Fitting a nanobody to a Leeuwenhoekiella lipocalin-like protein

Let us begin with a tryptophan. It sits in a helical stretch of our target, a lipocalin-like domain-containing protein from Leeuwenhoekiella, and offers a broad aromatic surface in a site rich in polar side chains.

Here is the target: MLLTSNLNSCADQDLDDSVPAGEYSGTFEVTYPDGTTHDSPVTVTFEAGKTYSATGNEDRYPAGGSGTYTITDNQFKFSDENFWTAEFDWGLILNGNYAYTYKNKQLRLTKGGKDSATYTYTLNAE

And here is our starting binder, a nanobody: QVQLVETGGGLVQPGGSLRLSCTASGFDFDNYYLTWYRQAPGKQRELVAVIKSTTGRTNYTDSVRGRFTISRDNTKNMVYLQMNSLKPEDTAVYYCNVDFLYSWGQGTQVTVSS

This is the structural model for those sequences.
Amino acid sequence: MLLTSNLNSCADQDLDDSVPAGEYSGTFEVTYPDGTTHDSPVTVTFEAGKTYSATGNEDRYPAGGSGTYTITDNQFKFSDENFWTAEFDWGLILNGNYAYTYKNKQLRLTKGGKDSATYTYTLNAE
Amino acid sequence: QVQLVETGGGLVQPGGSLRLSCTASGFDFDNYYLTWYRQAPGKQRELVAVIKSTTGRTNYTDSVRGRFTISRDNTKNMVYLQMNSLKPEDTAVYYCNVDFLYSWGQGTQVTVSS
Repeated sequence: MLLTSNLNSCADQDLDDSVPAGEYSGTFEVTYPDGTTHDSPVTVTFEAGKTYSATGNEDRYPAGGSGTYTITDNQFKFSDENFWTAEFDWGLILNGNYAYTYKNKQLRLTKGGKDSATYTYTLNAE
Repeated sequence: QVQLVETGGGLVQPGGSLRLSCTASGFDFDNYYLTWYRQAPGKQRELVAVIKSTTGRTNYTDSVRGRFTISRDNTKNMVYLQMNSLKPEDTAVYYCNVDFLYSWGQGTQVTVSS
């Protein structure tokens, strides 16, 4: 019996709904229920072994984060492992479960809704 | 359906204690920051305490550090806030939340007055 060593010689044939590992850069945006909006550049790096790191800035829009992730049918799940102060909006951390789309090398992550803040990452594969 | 319901508020004298409870249903506590917020009349809602559900790591806003303790019981889907040495400035409606929840419940009123 032949054991099939189905070596993926290139990542463009990945059949799961995962986002390819690598560096992604783009824009973070938050909109609060009172209409206040912040946006800024952001980089999120996905590594082999399903770890991630995301940049934050001094104003915490976004706060950043790092840890492990998993991807399911319609959710990108982040588990942040850092220590944070208690004096800011913790939705600004890249943590928890985001709705996502991945098309044309663009990853879009969204958490939140109409009655709460909405946190959006719009990222392009490098 | 995700639901978070706060209980345990009341009227208490300065220096007293209260224990707030938050009952969660409709989701697994795994992989989230669990929080208590408060809102005094005419003020913005502010974060009070947070616990990472997986590790039990906590943090607090400075005005409550050493007086309040957040805890959770993942098997019962409960989040707690033990409030000791209460002061009039702790008077507020207290809300529990998670880092993905889109709306606020009715909260539980805590009033510290002599």

We number each chain sequentially, without an antibody scheme, which makes that tryptophan Trp90. The binder's Tyr33 and Val50 rest against it, while its three binding loops, CDR1, CDR2 and CDR3, form hydrogen bonds nearby. Each step alters the best design so far, which we call the template. All structures and outcomes here are computed, and none has been confirmed by experiment.

We start with Y32E in CDR1 and F100I in CDR3. The binder's Tyr32 lies against the target's Gly96 and Asn97, hydrogen bonding to the latter, while Phe100 has no steady partner. Against the template, the variant loses on predicted affinity. It has no reliable modelled placement. Losing the tyrosine's contacts may be the cause, but we cannot separate the two changes.

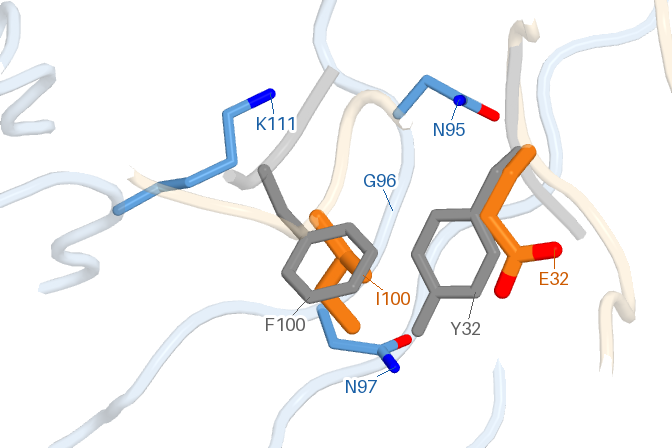
Y32E and F100I are shown by the target's Gly96, Asn97 and Lys111, with old side chains gray, new ones orange and target residues blue. In every panel, a dashed line is a polar contact in that particular model; the text counts only contacts that most of the models share.

Next comes Y102R in CDR3, where the tyrosine just brushes the target's Ser116. With this change, we expect the template to be about matched as a binder, so we keep the tyrosine. The arginine leans on the target's own Tyr32, apparently trading one modest contact for another.

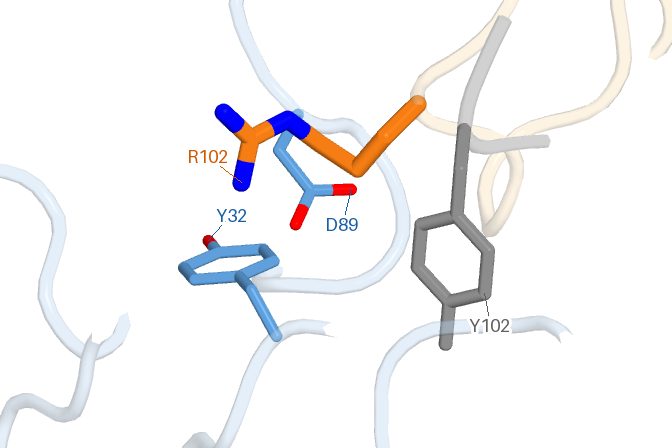
Y102R is shown with the target's Tyr32 and Asp89.

Now take N31T in CDR1. Asn31 hydrogen bonds to the backbone of the target's Phe78. Relative to the template, N31T makes the predicted interaction weaker. No dependable pose emerges. Threonine is polar too, but may be too short to make the same bond.

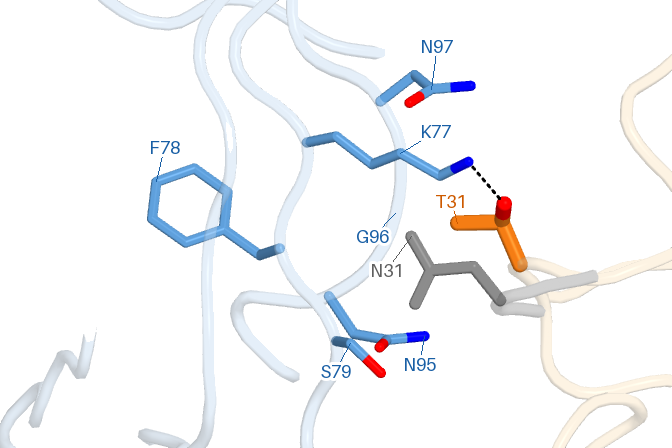
N31T is shown with the target's Lys77, Phe78 and Ser79.

This step combines N31M, Y33H and Y102K. Asn31 bonds to the target's Phe78 and Tyr102 grazes its Ser116, while Tyr33, in CDR1, bonds to its Asp80 and rests on Trp90 and Asn95. Once these changes are in, predicted affinity is far lower. The binder's position is uncertain, and a plausible cause is disturbing two CDR1 anchors together.

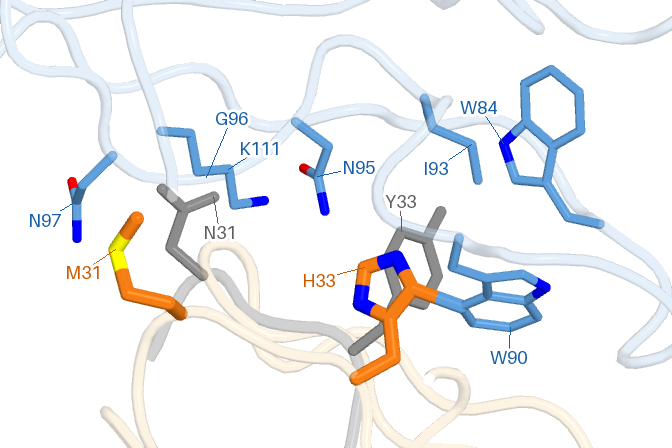
Y33H and N31M are shown with the target's Trp90, Asn95 and Asn97.

In CDR3, D99G removes a side chain that hydrogen bonds to the target's Asn95. The variant's affinity is estimated to be lower than the template's. We have no trustworthy new contacts, but glycine cannot supply that side-chain bond and may also loosen the loop.

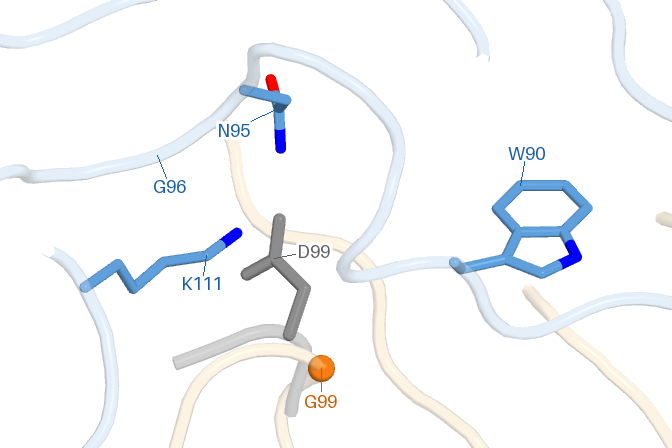
D99G is shown with the target's Asn95, Gly96 and Lys111.

What about D99I, which gives that same partner of the target's Asn95 a branched hydrocarbon side chain? Against the template, it loses heavily on predicted affinity. The pose is unresolved. Isoleucine probably both forfeits the bond and pushes nonpolar bulk into polar surroundings.

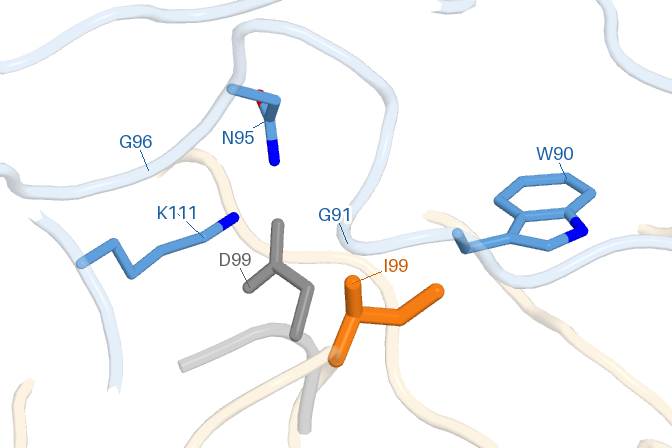
D99I is shown with the target's Trp90, Asn95 and Lys111.

N31I tries isoleucine in CDR1, in place of the asparagine bonded to the target's Phe78 backbone. If it goes ahead, the template is expected to be much the better binder. The variant finds no convincing fit. With threonine also falling short, this position seems to need asparagine's amide, or to dislike branching near the backbone.

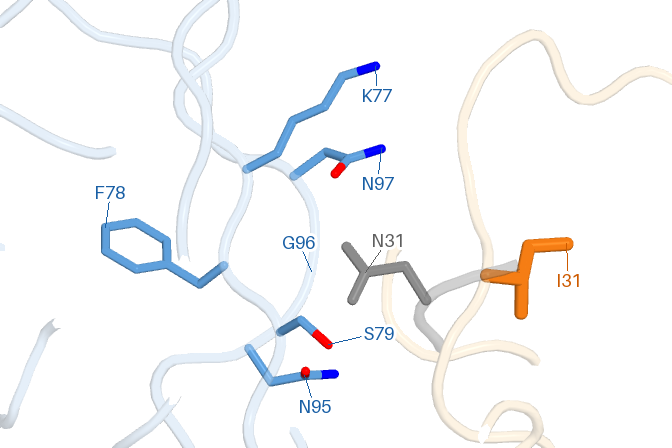
N31I is shown with the target's Lys77, Phe78 and Ser79.

Now we alter all three loops with Y33F, R57P and D99E. Tyr33 and Asp99 bond to the target's Asp80 and Asn95, respectively, and Arg57, in CDR2, bonds to its Glu81 backbone and lies on Phe83. Together, the changes make the modelled interaction far weaker than the template's. No clear pose tells us why. A missing hydroxyl, a constrained backbone and a longer acid could each contribute.

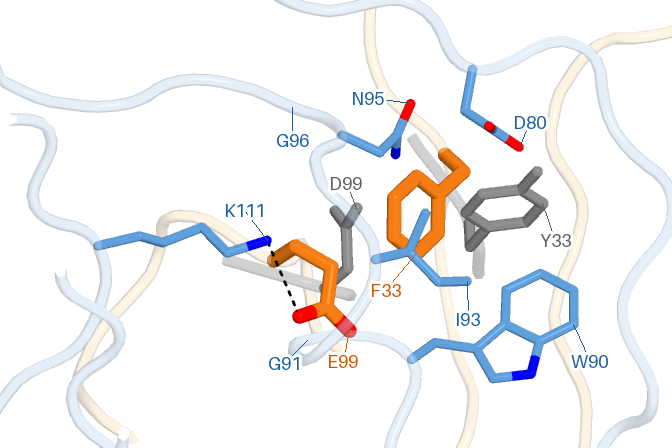
Y33F and D99E are shown with the target's Asp80, Trp90 and Asn95.

Y33F alone keeps the ring that meets the target's Trp90 and Asn95, and removes the hydroxyl that bonds to Asp80. Once it is in the sequence, computed affinity is lower. Although the new contacts are uncertain, we can infer that the hydroxyl matters, since nothing else differs.

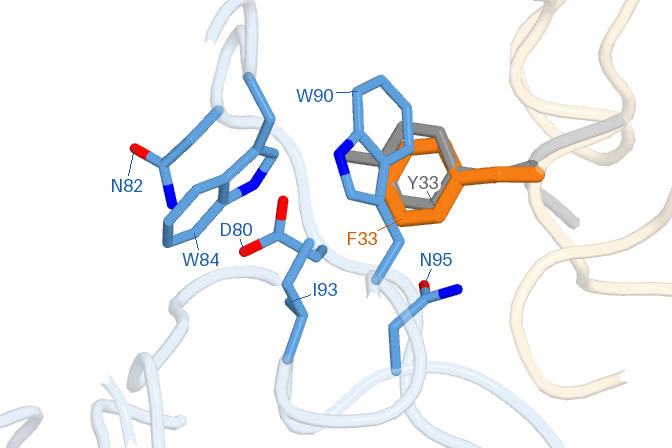
Y33F is shown with the target's Asp80, Trp90 and Asn95.

We turn to N59T in CDR2 with L101D in CDR3. Asn59 bonds to the target's Trp84 backbone and touches Thr85 and Ala86, while Leu101 skims its Ser116. The variant's affinity is estimated to be higher than the template's, and we carry both changes forward. Yet Thr59 only grazes the target's Phe83 and Asp101 has no steady partner, so their contacts do not explain the gain.

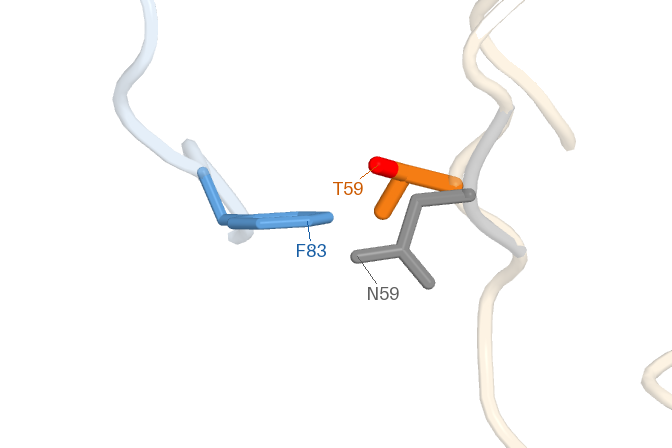
N59T is shown with the target's Phe83.

On this template we try Y32N and Y33F. The binder's Tyr32 now lacks a stable contact, whereas Tyr33 bonds to the target's Asp80 side chain and the backbone of Asp80 and Asn82, still resting on Trp90 and Asn95. Against the template, the pair loses by a wide margin on predicted affinity. The pose is unsettled. The lost hydroxyl is again a suspect, though Tyr32 might also help shape the loop.

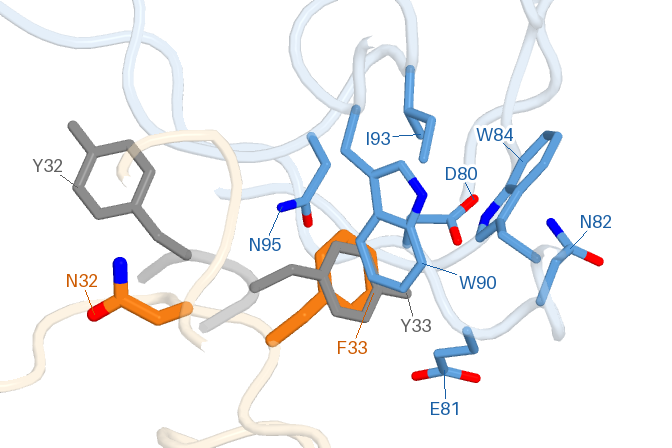
Y32N and Y33F are shown with the target's Asp80, Asn82 and Trp90.

Consider Y33H, R57L and F100S together. Tyr33 holds the network we just saw, Arg57 bonds to the target's Glu81 and Asn82 backbone and lies on Phe83, and Phe100 lightly touches its Gly91 and Lys111. If these go ahead, the template is predicted to remain the better binder by far. We get no reliable geometry. The result fits a need for tyrosine at 33, without isolating it.

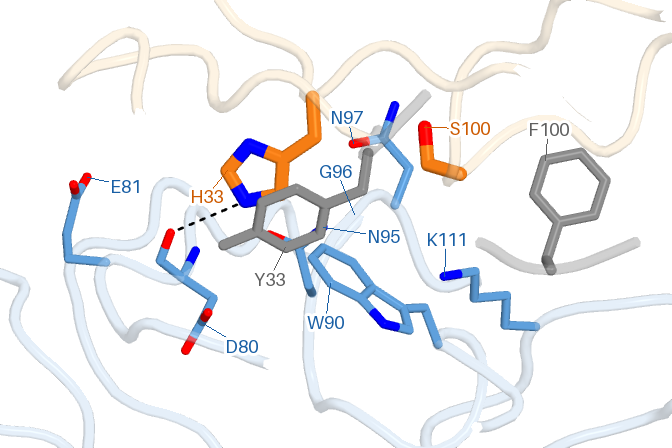
Y33H and F100S are shown with the target's Asp80, Trp90 and Lys111.

K52S shortens a CDR2 lysine that, in this template, makes only glancing contact with the target's Ser79, Asp80 and Asn95. It makes the predicted interaction far weaker. The variant cannot be placed with confidence. Such light contacts hardly explain the loss, though the lysine's charge may complement nearby target acids.

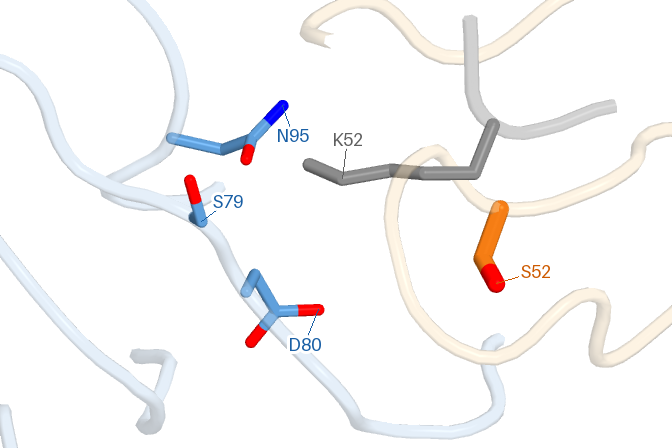
K52S is shown with the target's Ser79, Asp80 and Asn95.

K52R swaps the same lightly touching lysine for another positive residue. With it in the sequence, expected affinity is far lower. Again the pose is doubtful. Charge alone seems insufficient, and lysine's slimmer tip may fit where arginine's broad one cannot.

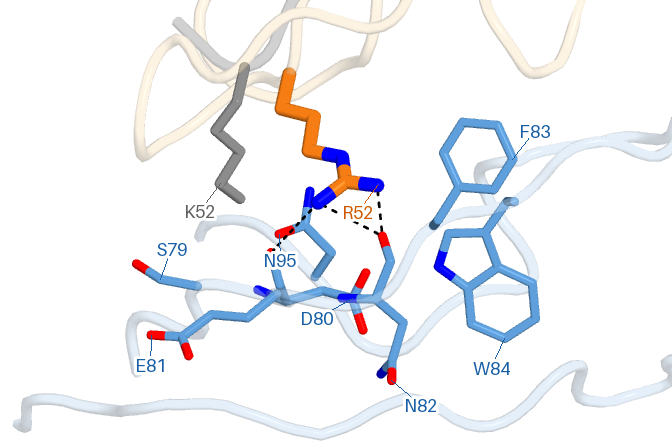
K52R is shown with the target's Asp80, Glu81 and Asn95.

Back in CDR1, F29D puts an acid in place of a phenylalanine with no steady target contact. Its affinity is estimated to be far higher than the template's, so we adopt it. Asp29 forms a salt bridge with the target's Lys77, and the binder's Asn31 gains a hydrogen bond to the target's Glu81. The new charge pair probably helps seat the loop.

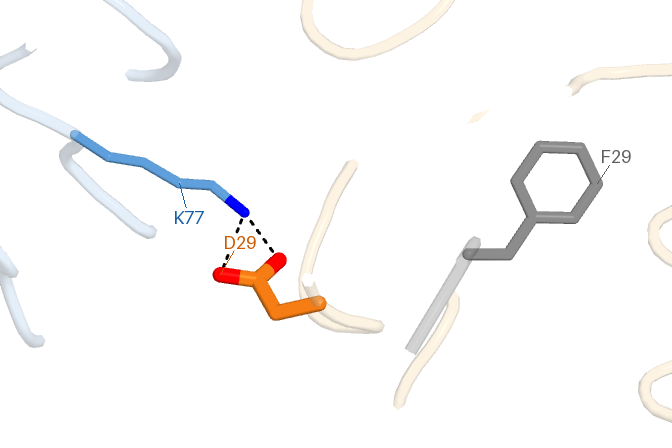
F29D is shown with the target's Lys77.

Now we combine R57H and T58K in CDR2 with Y102D. In this template, Arg57 rests on the target's Phe83, Thr58 has no steady partner, and Tyr102 bonds to the target's Asp89 and lies against Tyr119. Against the template, the variant wins on predicted affinity, and we keep all three. His57 retains the Phe83 contact and Lys58 remains unengaged. Asp102 settles against the target's Gly112 and hydrogen bonds to the Gly113 backbone and Ser116. A short acceptor plausibly suits that glycine-rich loop, but no single change can take the credit.

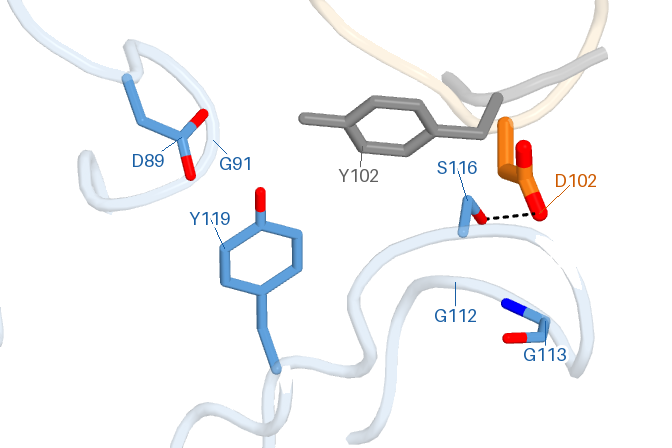
Y102D is shown with the target's Asp89, Gly112, Gly113, Ser116 and Tyr119.

That gives us our best design, carrying F29D, R57H, T58K, N59T, L101D and Y102D. It has a confidently modelled interface and is predicted to bind far better than the start.

Here is its sequence: QVQLVETGGGLVQPGGSLRLSCTASGFDDDNYYLTWYRQAPGKQRELVAVIKSTTGHKTYTDSVRGRFTISRDNTKNMVYLQMNSLKPEDTAVYYCNVDFDDSWGQGTQVTVSS

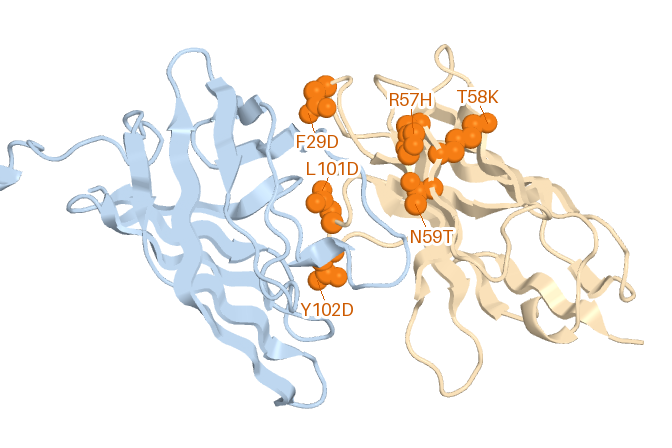
The whole final complex is shown with the target pale blue, the binder pale orange and side chains that differ from the start as orange spheres.

So what does this target want? The predictions favor cover for its Trp90, supplied here by the binder's Tyr33, Leu47, Val50, Thr59 and Phe100. They favor precise polar partners around that patch: tyrosine at 33 for the target's Asp80 and Asn82, asparagine at 31 and lysine at 52 near its Glu81, and aspartate at 99 for its Asn95.

They also favor acids facing the target's lysines. The binder's Asp29, paired with Lys77, has the clearest support. In the final model, Asp99 also bridges to the target's Lys77, Asp101 bridges to its Lys111, and Asp102 bonds to the adjoining loop, although the changes at 101 and 102 were never tested alone.

What the predictions discourage is removing the hydroxyl at binder position 33, putting threonine or isoleucine at 31, stripping the acid from 99, or exchanging Lys52, even for arginine. They favor keeping those anchors and adding complementary charge at a position that is not yet engaged.